Shaping a minibinder for a Coprococcus catus protein

A tyrosine sits on a loop in the middle of this binding site, with a helical face on one side and strands on the other. It belongs to our target, a predicted transcriptional regulator from Coprococcus catus, or possibly one domain of it. None of the binders here has been made or tested, and every structure and binding effect is a prediction.

Target sequence: MSERNSMTDRLQKAAAELFVLSFLMIEDSYPYQLVKDIKIMTHGLVEYSEAGLYPVISRLLNSGMISSYIITLESGRDRTYYRIEEDGKKRWRTLKDEYDKFIRISHLITERSED

Starting binder, 94 residues: SEEAVRAALAEIKRRLREALEKQGVEPTPRQSELLDRLFGGEPMTAEEHAELEDVLDRLEAKKDPEAEEASNIIRGAQLQNKINAKAAEEAARQ

A model of the two together, with the target as the first chain:
Amino acid sequence: MSERNSMTDRLQKAAAELFVLSFLMIEDSYPYQLVKDIKIMTHGLVEYSEAGLYPVISRLLNSGMISSYIITLESGRDRTYYRIEEDGKKRWRTLKDEYDKFIRISHLITERSED
Amino acid sequence: SEEAVRAALAEIKRRLREALEKQGVEPTPRQSELLDRLFGGEPMTAEEHAELEDVLDRLEAKKDPEAEEASNIIRGAQLQNKINAKAAEEAARQ
């Protein structure tokens, strides 16, 4: 069982916005699908819960970075989809750039050491 | 290679069909056609992907590990299909 406050856990929490926006750059989506897609793409290494993603989605929605709409499924059930807006794409570019810079800084300081 | 990828997708499709039958999740003829295109590596639109949500919902409602694995197989194929479509769109735009 991983610790809730491990560096890995903190990095995953900090990356959630970038990851959500990254998948919304591909297609409109809904929370359950985002959770599944992240897990699938990372081969199980990153697992969010829907509850864990709701604060990120709520913040993005309230700030106009994404919008929502409802689709009626063939079963008759409704599903809320989210779509990235232009401000959200700009936010994504900013976050991606910050991530890339952090990775470069990390390499300069930590230099990989192997046995 | 393209040949190895195509063969792998065909085998995955065959296993998926067996899992769907075992789970009692019968695709409609249209859904079956879309699954064939998906695992044949053919591009699909967002609307066509959405037409498969019924199959996914039925599998996921079973709350069974084998049914969940089947849904993950479909979602994984969809994700790759969507990524490829986005890349092709961007290449054509430049």

The binder faces the site with its third and fourth helices. All mutations are in the binder, and each mutant is built from and compared with the reference, the best design so far.

Problem: What does glutamate in place of Ile83 do?

Solution: The modelled interface deteriorates. Isoleucine grazes the target's Ile26 and Met41, while glutamate finds no lasting partner, and binder Leu79 loses the target's Phe23. A charge probably suits this greasy patch poorly.

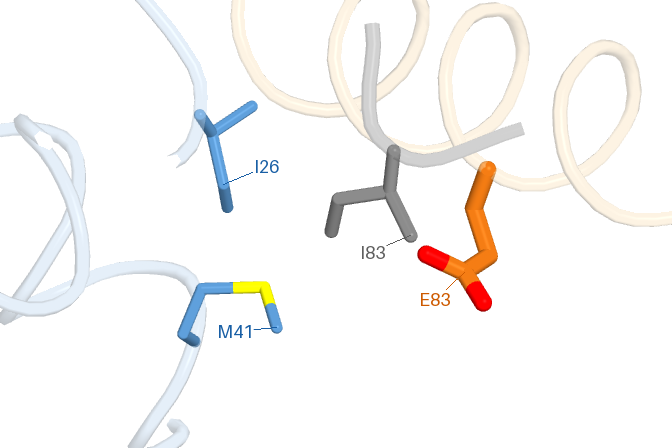
Glutamate in place of Ile83 near Ile26 and Met41, with the old side chain gray, the new one orange and target residues blue. Each close-up shows one of several predicted models, with close polar atoms joined by dashes; the discussion ignores those that don't recur across predictions.

Problem: How about glutamine in place of Asp57, tyrosine in place of Leu79 and arginine in place of Lys86?

Solution: The calculation strongly disfavors this mutant and cannot place it reliably. In the reference, Asp57 pairs with the target's Arg79, Leu79 rests against its Phe23, Asp37 and Met41, and Lys86 brushes its Met25 and Ile26. No single mutation can be blamed.

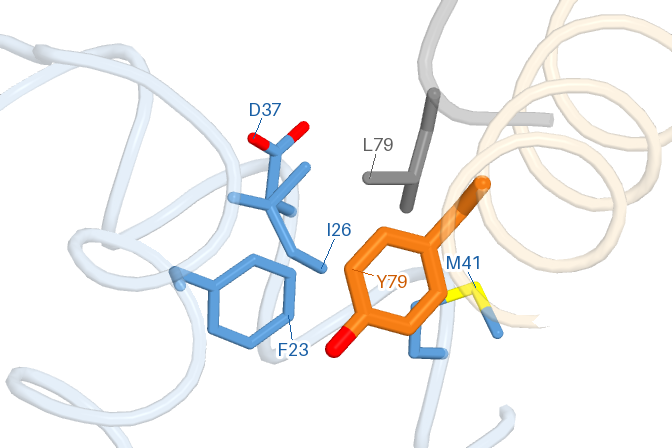
Tyrosine in place of Leu79, with the target's Phe23, Ile26, Asp37 and Met41.

Problem: What comes of asparagine in place of His49?

Solution: It is predicted to be helpful and enters the reference. Histidine has no stable contact, and asparagine only skims the target's Glu27. Binder Glu53 now leans on the target's Tyr30 and Leu73, which may explain the gain, although binder Lys82 loses its salt bridge to Glu27.

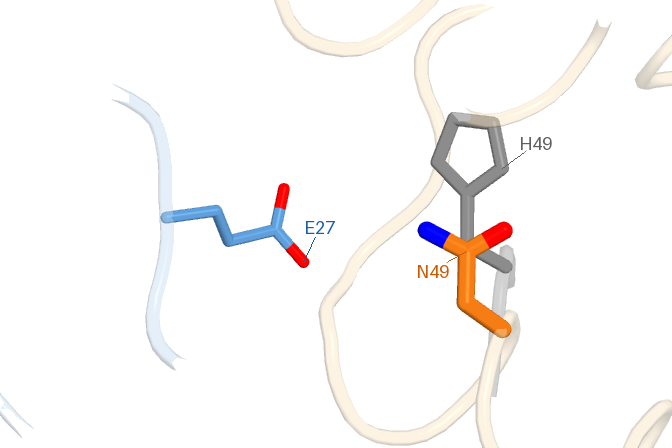
Asparagine in place of His49, beside the target's Glu27.

Problem: What follows from histidine in place of Asn49, isoleucine in place of Glu53 and asparagine in place of Leu79?

Solution: The modelled interface deteriorates badly, leaving no trustworthy pose. Besides reverting position 49, this removes Leu79's hydrophobic side chain and the carboxylate of Glu53, which hydrogen-bonds to the target's Tyr30 and Tyr81 and pairs with its Arg79. Either loss could be costly.

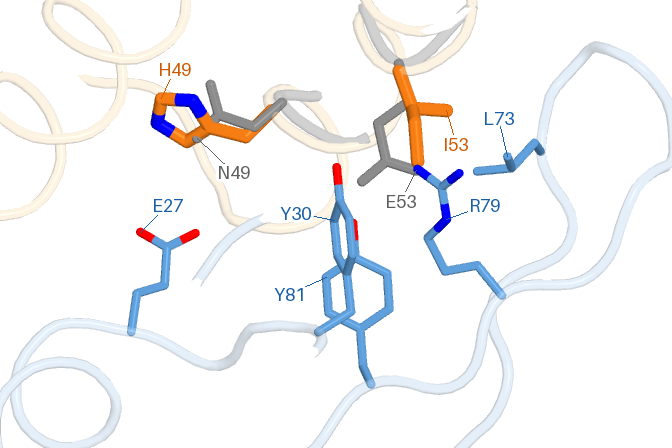
Isoleucine in place of Glu53 and histidine in place of Asn49, overlaid on the earlier pose, with the target's Glu27, Tyr30, Leu73, Arg79 and Tyr81.

Problem: What happens with valine in place of Leu79?

Solution: It is predicted to be very harmful. Valine still meets the target's Asp37 and Met41 but, being a carbon shorter, misses Phe23. The patch seems to need leucine's reach, and valine is also a poorer helix former.

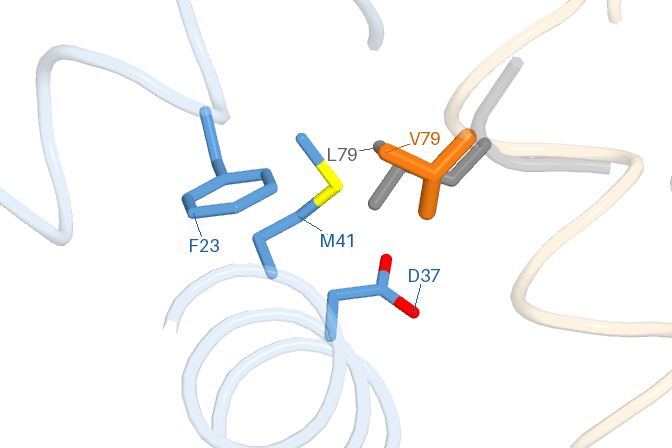
Valine in place of Leu79, facing the target's Phe23, Asp37 and Met41.

Problem: What about aspartate in place of Glu60, arginine in place of Glu68 and proline in place of Gly76?

Solution: The calculation disfavors the set. Aspartate stays against the target's Tyr32 and proline settles on its Ile40, but arginine forfeits Glu68's salt bridges to its Lys36 and Lys39. Binder Asn72 also lets go of Lys36. Charge reversal and a proline inside the helix are both plausible causes.

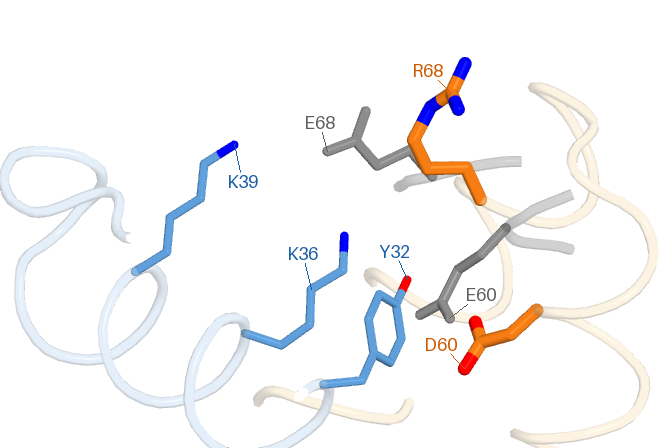
Aspartate in place of Glu60 and arginine in place of Glu68, with the target's Tyr32, Lys36 and Lys39.

Problem: How does the binder fare with leucine in place of Ala50, asparagine in place of Asp57 and leucine in place of Lys86?

Solution: Together they are predicted to be harmless, and the reference stays. Position 50 leaves the target's Ile71, position 57 loses salt bridges to its Arg77 and Arg79, and position 86 trades a hydrogen bond with the Met25 backbone for contact with Ile26. The pose shifts, and new salt bridges from binder Glu60 and Arg75 may compensate.

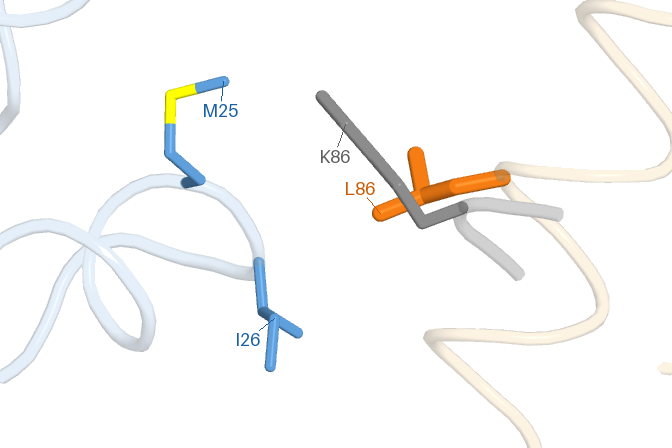
Leucine in place of Lys86, near the target's Met25 and Ile26.

Problem: What do leucine in place of Ile12, serine in place of Ala46 and alanine in place of Glu51 do together?

Solution: The modelled interface improves, and all three are carried forward. Serine hydrogen-bonds to the target's Glu27, which alanine merely rests against. Ala51 removes a negative charge close to the target's Glu74, while position 12 has no regular contact either way. Both interface changes make chemical sense, but neither is isolated.

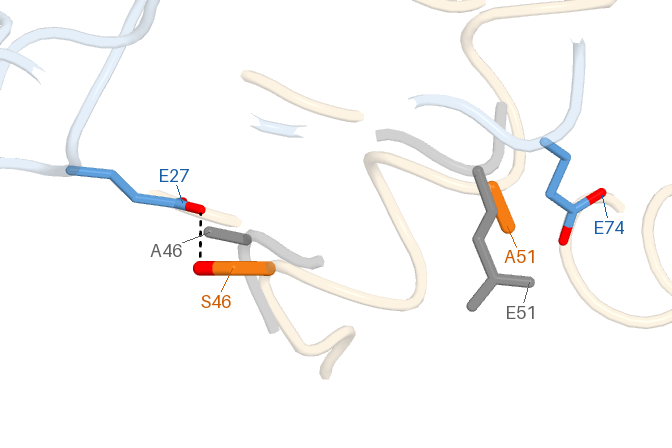
Serine in place of Ala46 and alanine in place of Glu51, with the target's Glu27 and Glu74.

Problem: What is the effect of alanine in place of Glu18?

Solution: The calculation is essentially indifferent, so the reference is unchanged. Neither side chain, on the binder's first helix, engages the target.

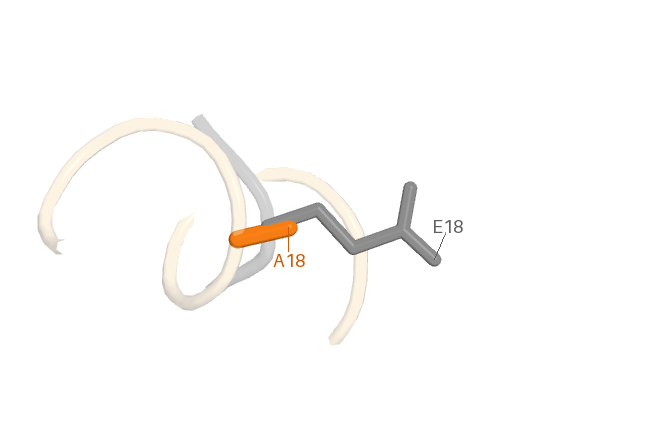
Alanine in place of Glu18, with no target residue near enough to draw.

Problem: How about proline in place of Glu60, tryptophan in place of Asn72 and isoleucine in place of Lys82?

Solution: This mutant is heavily disfavored by the calculation. Proline abandons the target's Tyr32, and isoleucine only grazes its Ile26 and Glu27. Tryptophan covers the target's Lys36, Lys39 and Ile40, but asparagine's hydrogen bond to Lys36 disappears, as does binder Glu68's salt bridge. Lost polar contacts and a strained helix may both contribute.

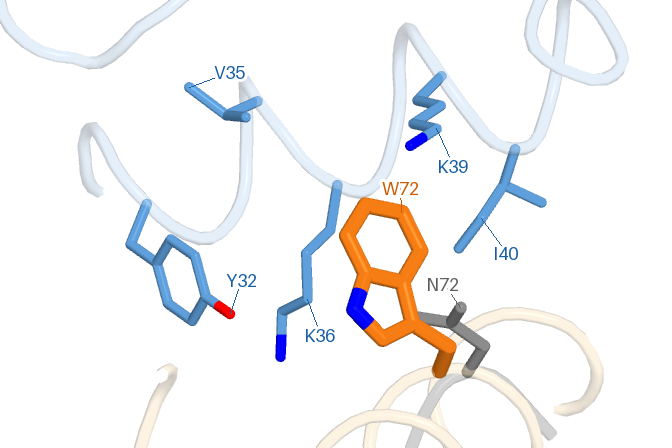
Tryptophan in place of Asn72, with the target's Tyr32, Val35, Lys36, Lys39 and Ile40.

Problem: What results from glutamate in place of Asp54, proline in place of Glu68 and serine in place of Asn72?

Solution: The modelled interface deteriorates sharply. Glu54 brings its charge near the target's Glu74. Proline gives up the salt bridge to the target's Lys36, and serine keeps contact with Ile40 but drops the hydrogen bond to that same lysine. Any of these could matter.

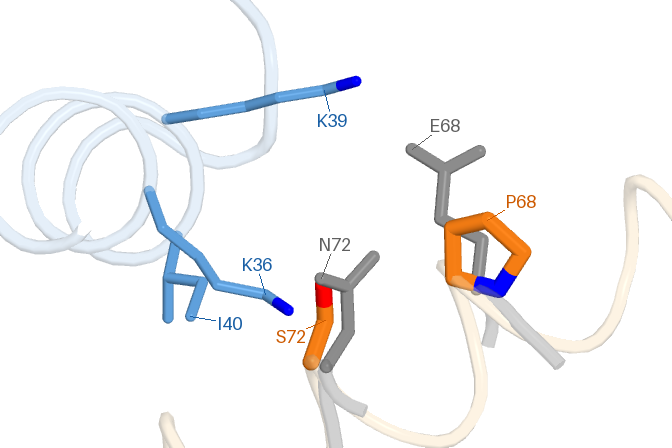
Serine in place of Asn72 and proline in place of Glu68, near the target's Lys36, Lys39 and Ile40.

Problem: What does serine in place of Asp57 do?

Solution: The calculation finds it very harmful. Aspartate pairs with the target's Arg77 and Arg79, while short, neutral serine holds neither. Binder Ser46 and Glu53 also lose their hydrogen bonds to the target's Glu27 and Tyr30, suggesting that Asp57 helps seat the whole helix in this pose.

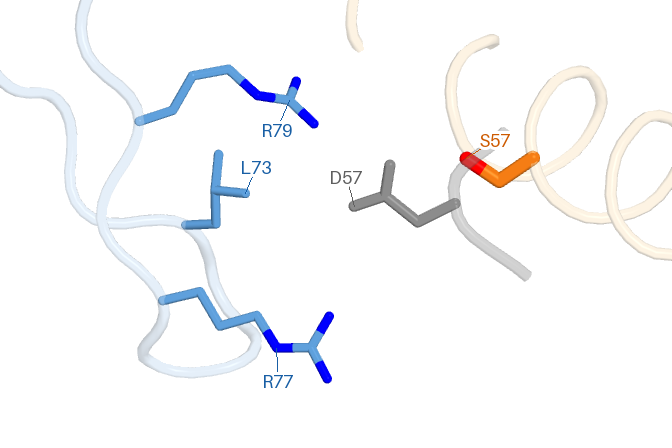
Serine in place of Asp57, with the target's Leu73, Arg77 and Arg79.

Problem: How does glutamate in place of Asn72 fare?

Solution: It is predicted to be harmless, with no clear gain, and is not kept. Contact with the target's Ile40 remains, and a salt bridge to its Lys39 replaces the hydrogen bond to Lys36, apparently an even trade.

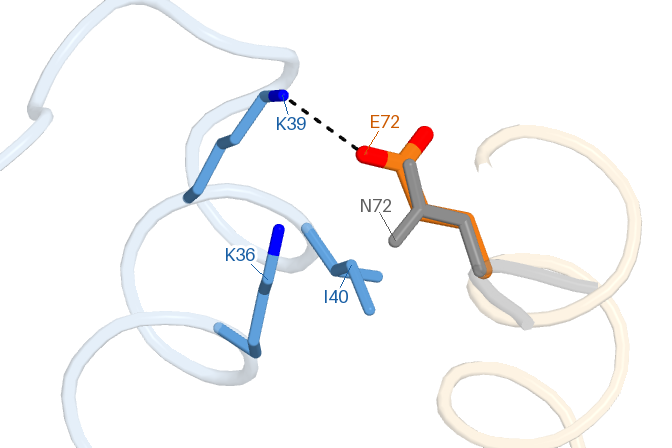
Glutamate in place of Asn72, with the target's Lys36, Lys39 and Ile40.

Problem: What about glutamine in place of Arg75?

Solution: Predicted binding suffers greatly, and no dependable pose emerges. Arginine hydrogen-bonds to the target's Tyr30 and lies along its Tyr32 and Lys36. Glutamine can also donate hydrogen bonds, so arginine's length or charge is probably what counts.

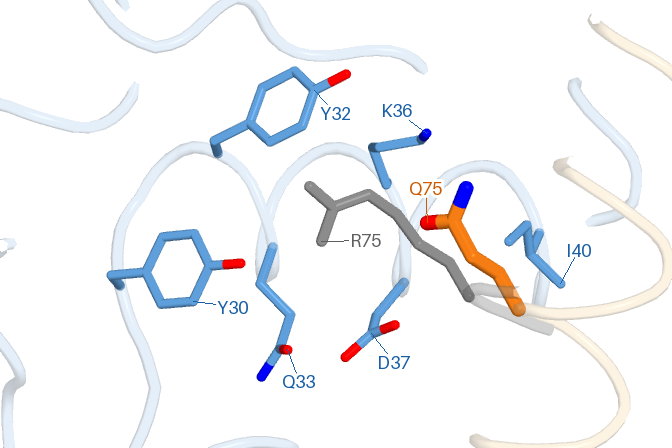
Glutamine in place of Arg75, with the target's Tyr30, Tyr32, Gln33, Lys36, Asp37 and Ile40.

Problem: What comes of isoleucine in place of Asp54, tyrosine in place of Glu60 and isoleucine in place of Lys82?

Solution: The calculation strongly disfavors the combination. Each new side chain finds target surface: Ile54 on Glu74, Tyr60 on Tyr32 and Lys36, and Ile82 on Ile26 instead of Glu27. However, binder Ser46 and Glu68 lose their bonds to Glu27 and Lys36, and the added packing seems unable to make up for that.

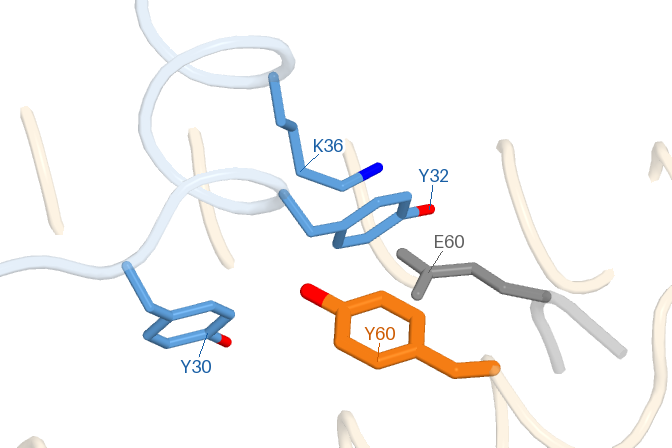
Tyrosine in place of Glu60, beside the target's Tyr30, Tyr32 and Lys36.

Problem: What happens with alanine in place of Asp57?

Solution: The modelled interface deteriorates severely. As with serine, the salt bridges to the target's Arg77 and Arg79 vanish, and binder Ser46 and Glu53 lose their hydrogen bonds to Glu27 and Tyr30. Alanine is a good helix former, so the missing carboxylate is the likely cause. The earlier asparagine mutant escapes this penalty, but with other mutations and a shifted pose.

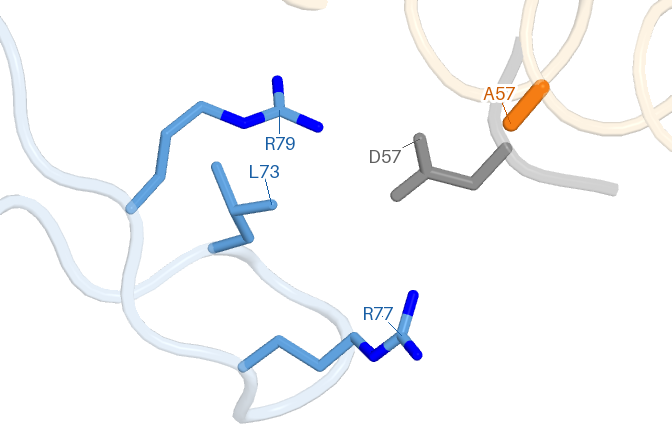
Alanine in place of Asp57, with the target's Leu73, Arg77 and Arg79.

Problem: What is the effect of asparagine in place of Asp54?

Solution: It is predicted to be harmful. Aspartate lightly touches the target's Ser75, asparagine holds nothing, and binder Glu53 slips off the target's Tyr30. These contacts do not fully explain why so similar a side chain costs anything.

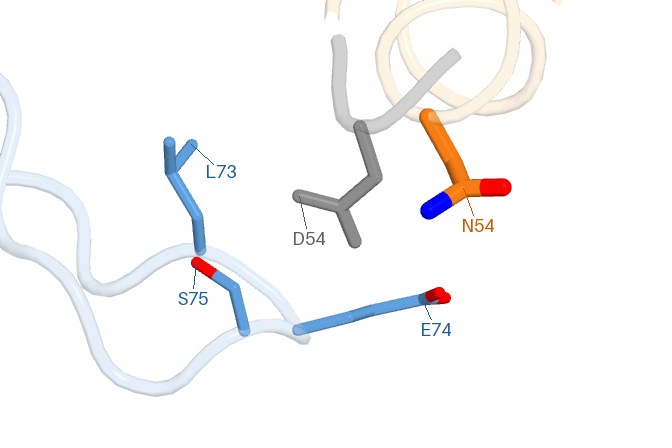
Asparagine in place of Asp54, near the target's Leu73, Glu74 and Ser75.

Problem: What does isoleucine in place of Ala50 do?

Solution: The calculation favors it, and it joins the reference. Alanine has no persistent contact in the current reference, whereas isoleucine reaches the target's Tyr81, probably burying hydrophobic surface against the ring. Leucine makes no such contact in the earlier, shifted mutant, so shape or context may matter too.

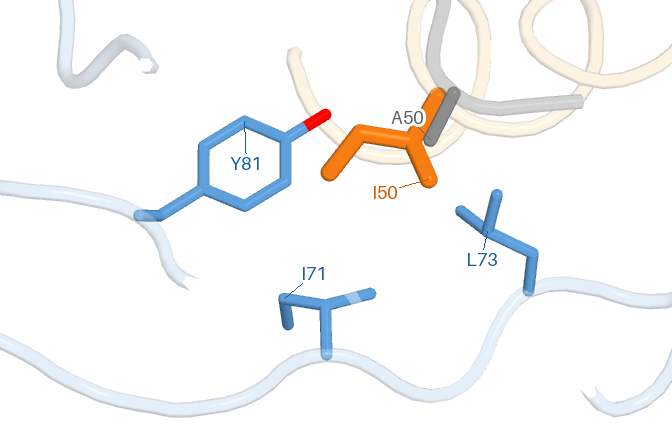
Isoleucine in place of Ala50, with the target's Ile71, Leu73 and Tyr81.

This mutant is the best overall. It carries Leu12, Ser46, Asn49, Ile50 and Ala51, and its confidently modelled interface is predicted to be far better than the starting one.

Final binder: SEEAVRAALAELKRRLREALEKQGVEPTPRQSELLDRLFGGEPMTSEENIALEDVLDRLEAKKDPEAEEASNIIRGAQLQNKINAKAAEEAARQ

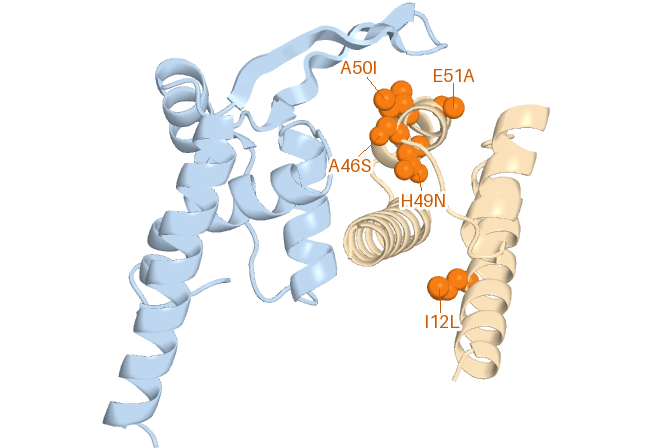
The final complex, with the target pale blue, the binder pale orange and side chains that differ from the start shown as orange spheres.

So what does this target want? The predictions most clearly favor aspartate at binder position 57, facing the target's Arg77 and Arg79; arginine at 75, against its Tyr30, Tyr32, Gln33 and Lys36; and leucine at 79, reaching its Phe23 and Met41. They also favor isoleucine at 50 on the target's Tyr81, asparagine at 49, and aspartate at 54, which in the final model hydrogen-bonds to the target's Ser75. Position 72 accepts asparagine or glutamate beside the target's lysines.

With support only from combined mutations, the predictions favor binder Glu53 by the target's Tyr30 and Arg79, Glu68 by its Lys36, Ser46 by its Glu27, and a small neutral residue at 51 near its Glu74. They argue against shortening the side chains at 57, 75 and 79, or placing an acid at 83. Mutants with helix prolines, or with bulky additions that coincide with lost polar contacts at Lys36, are also disfavored.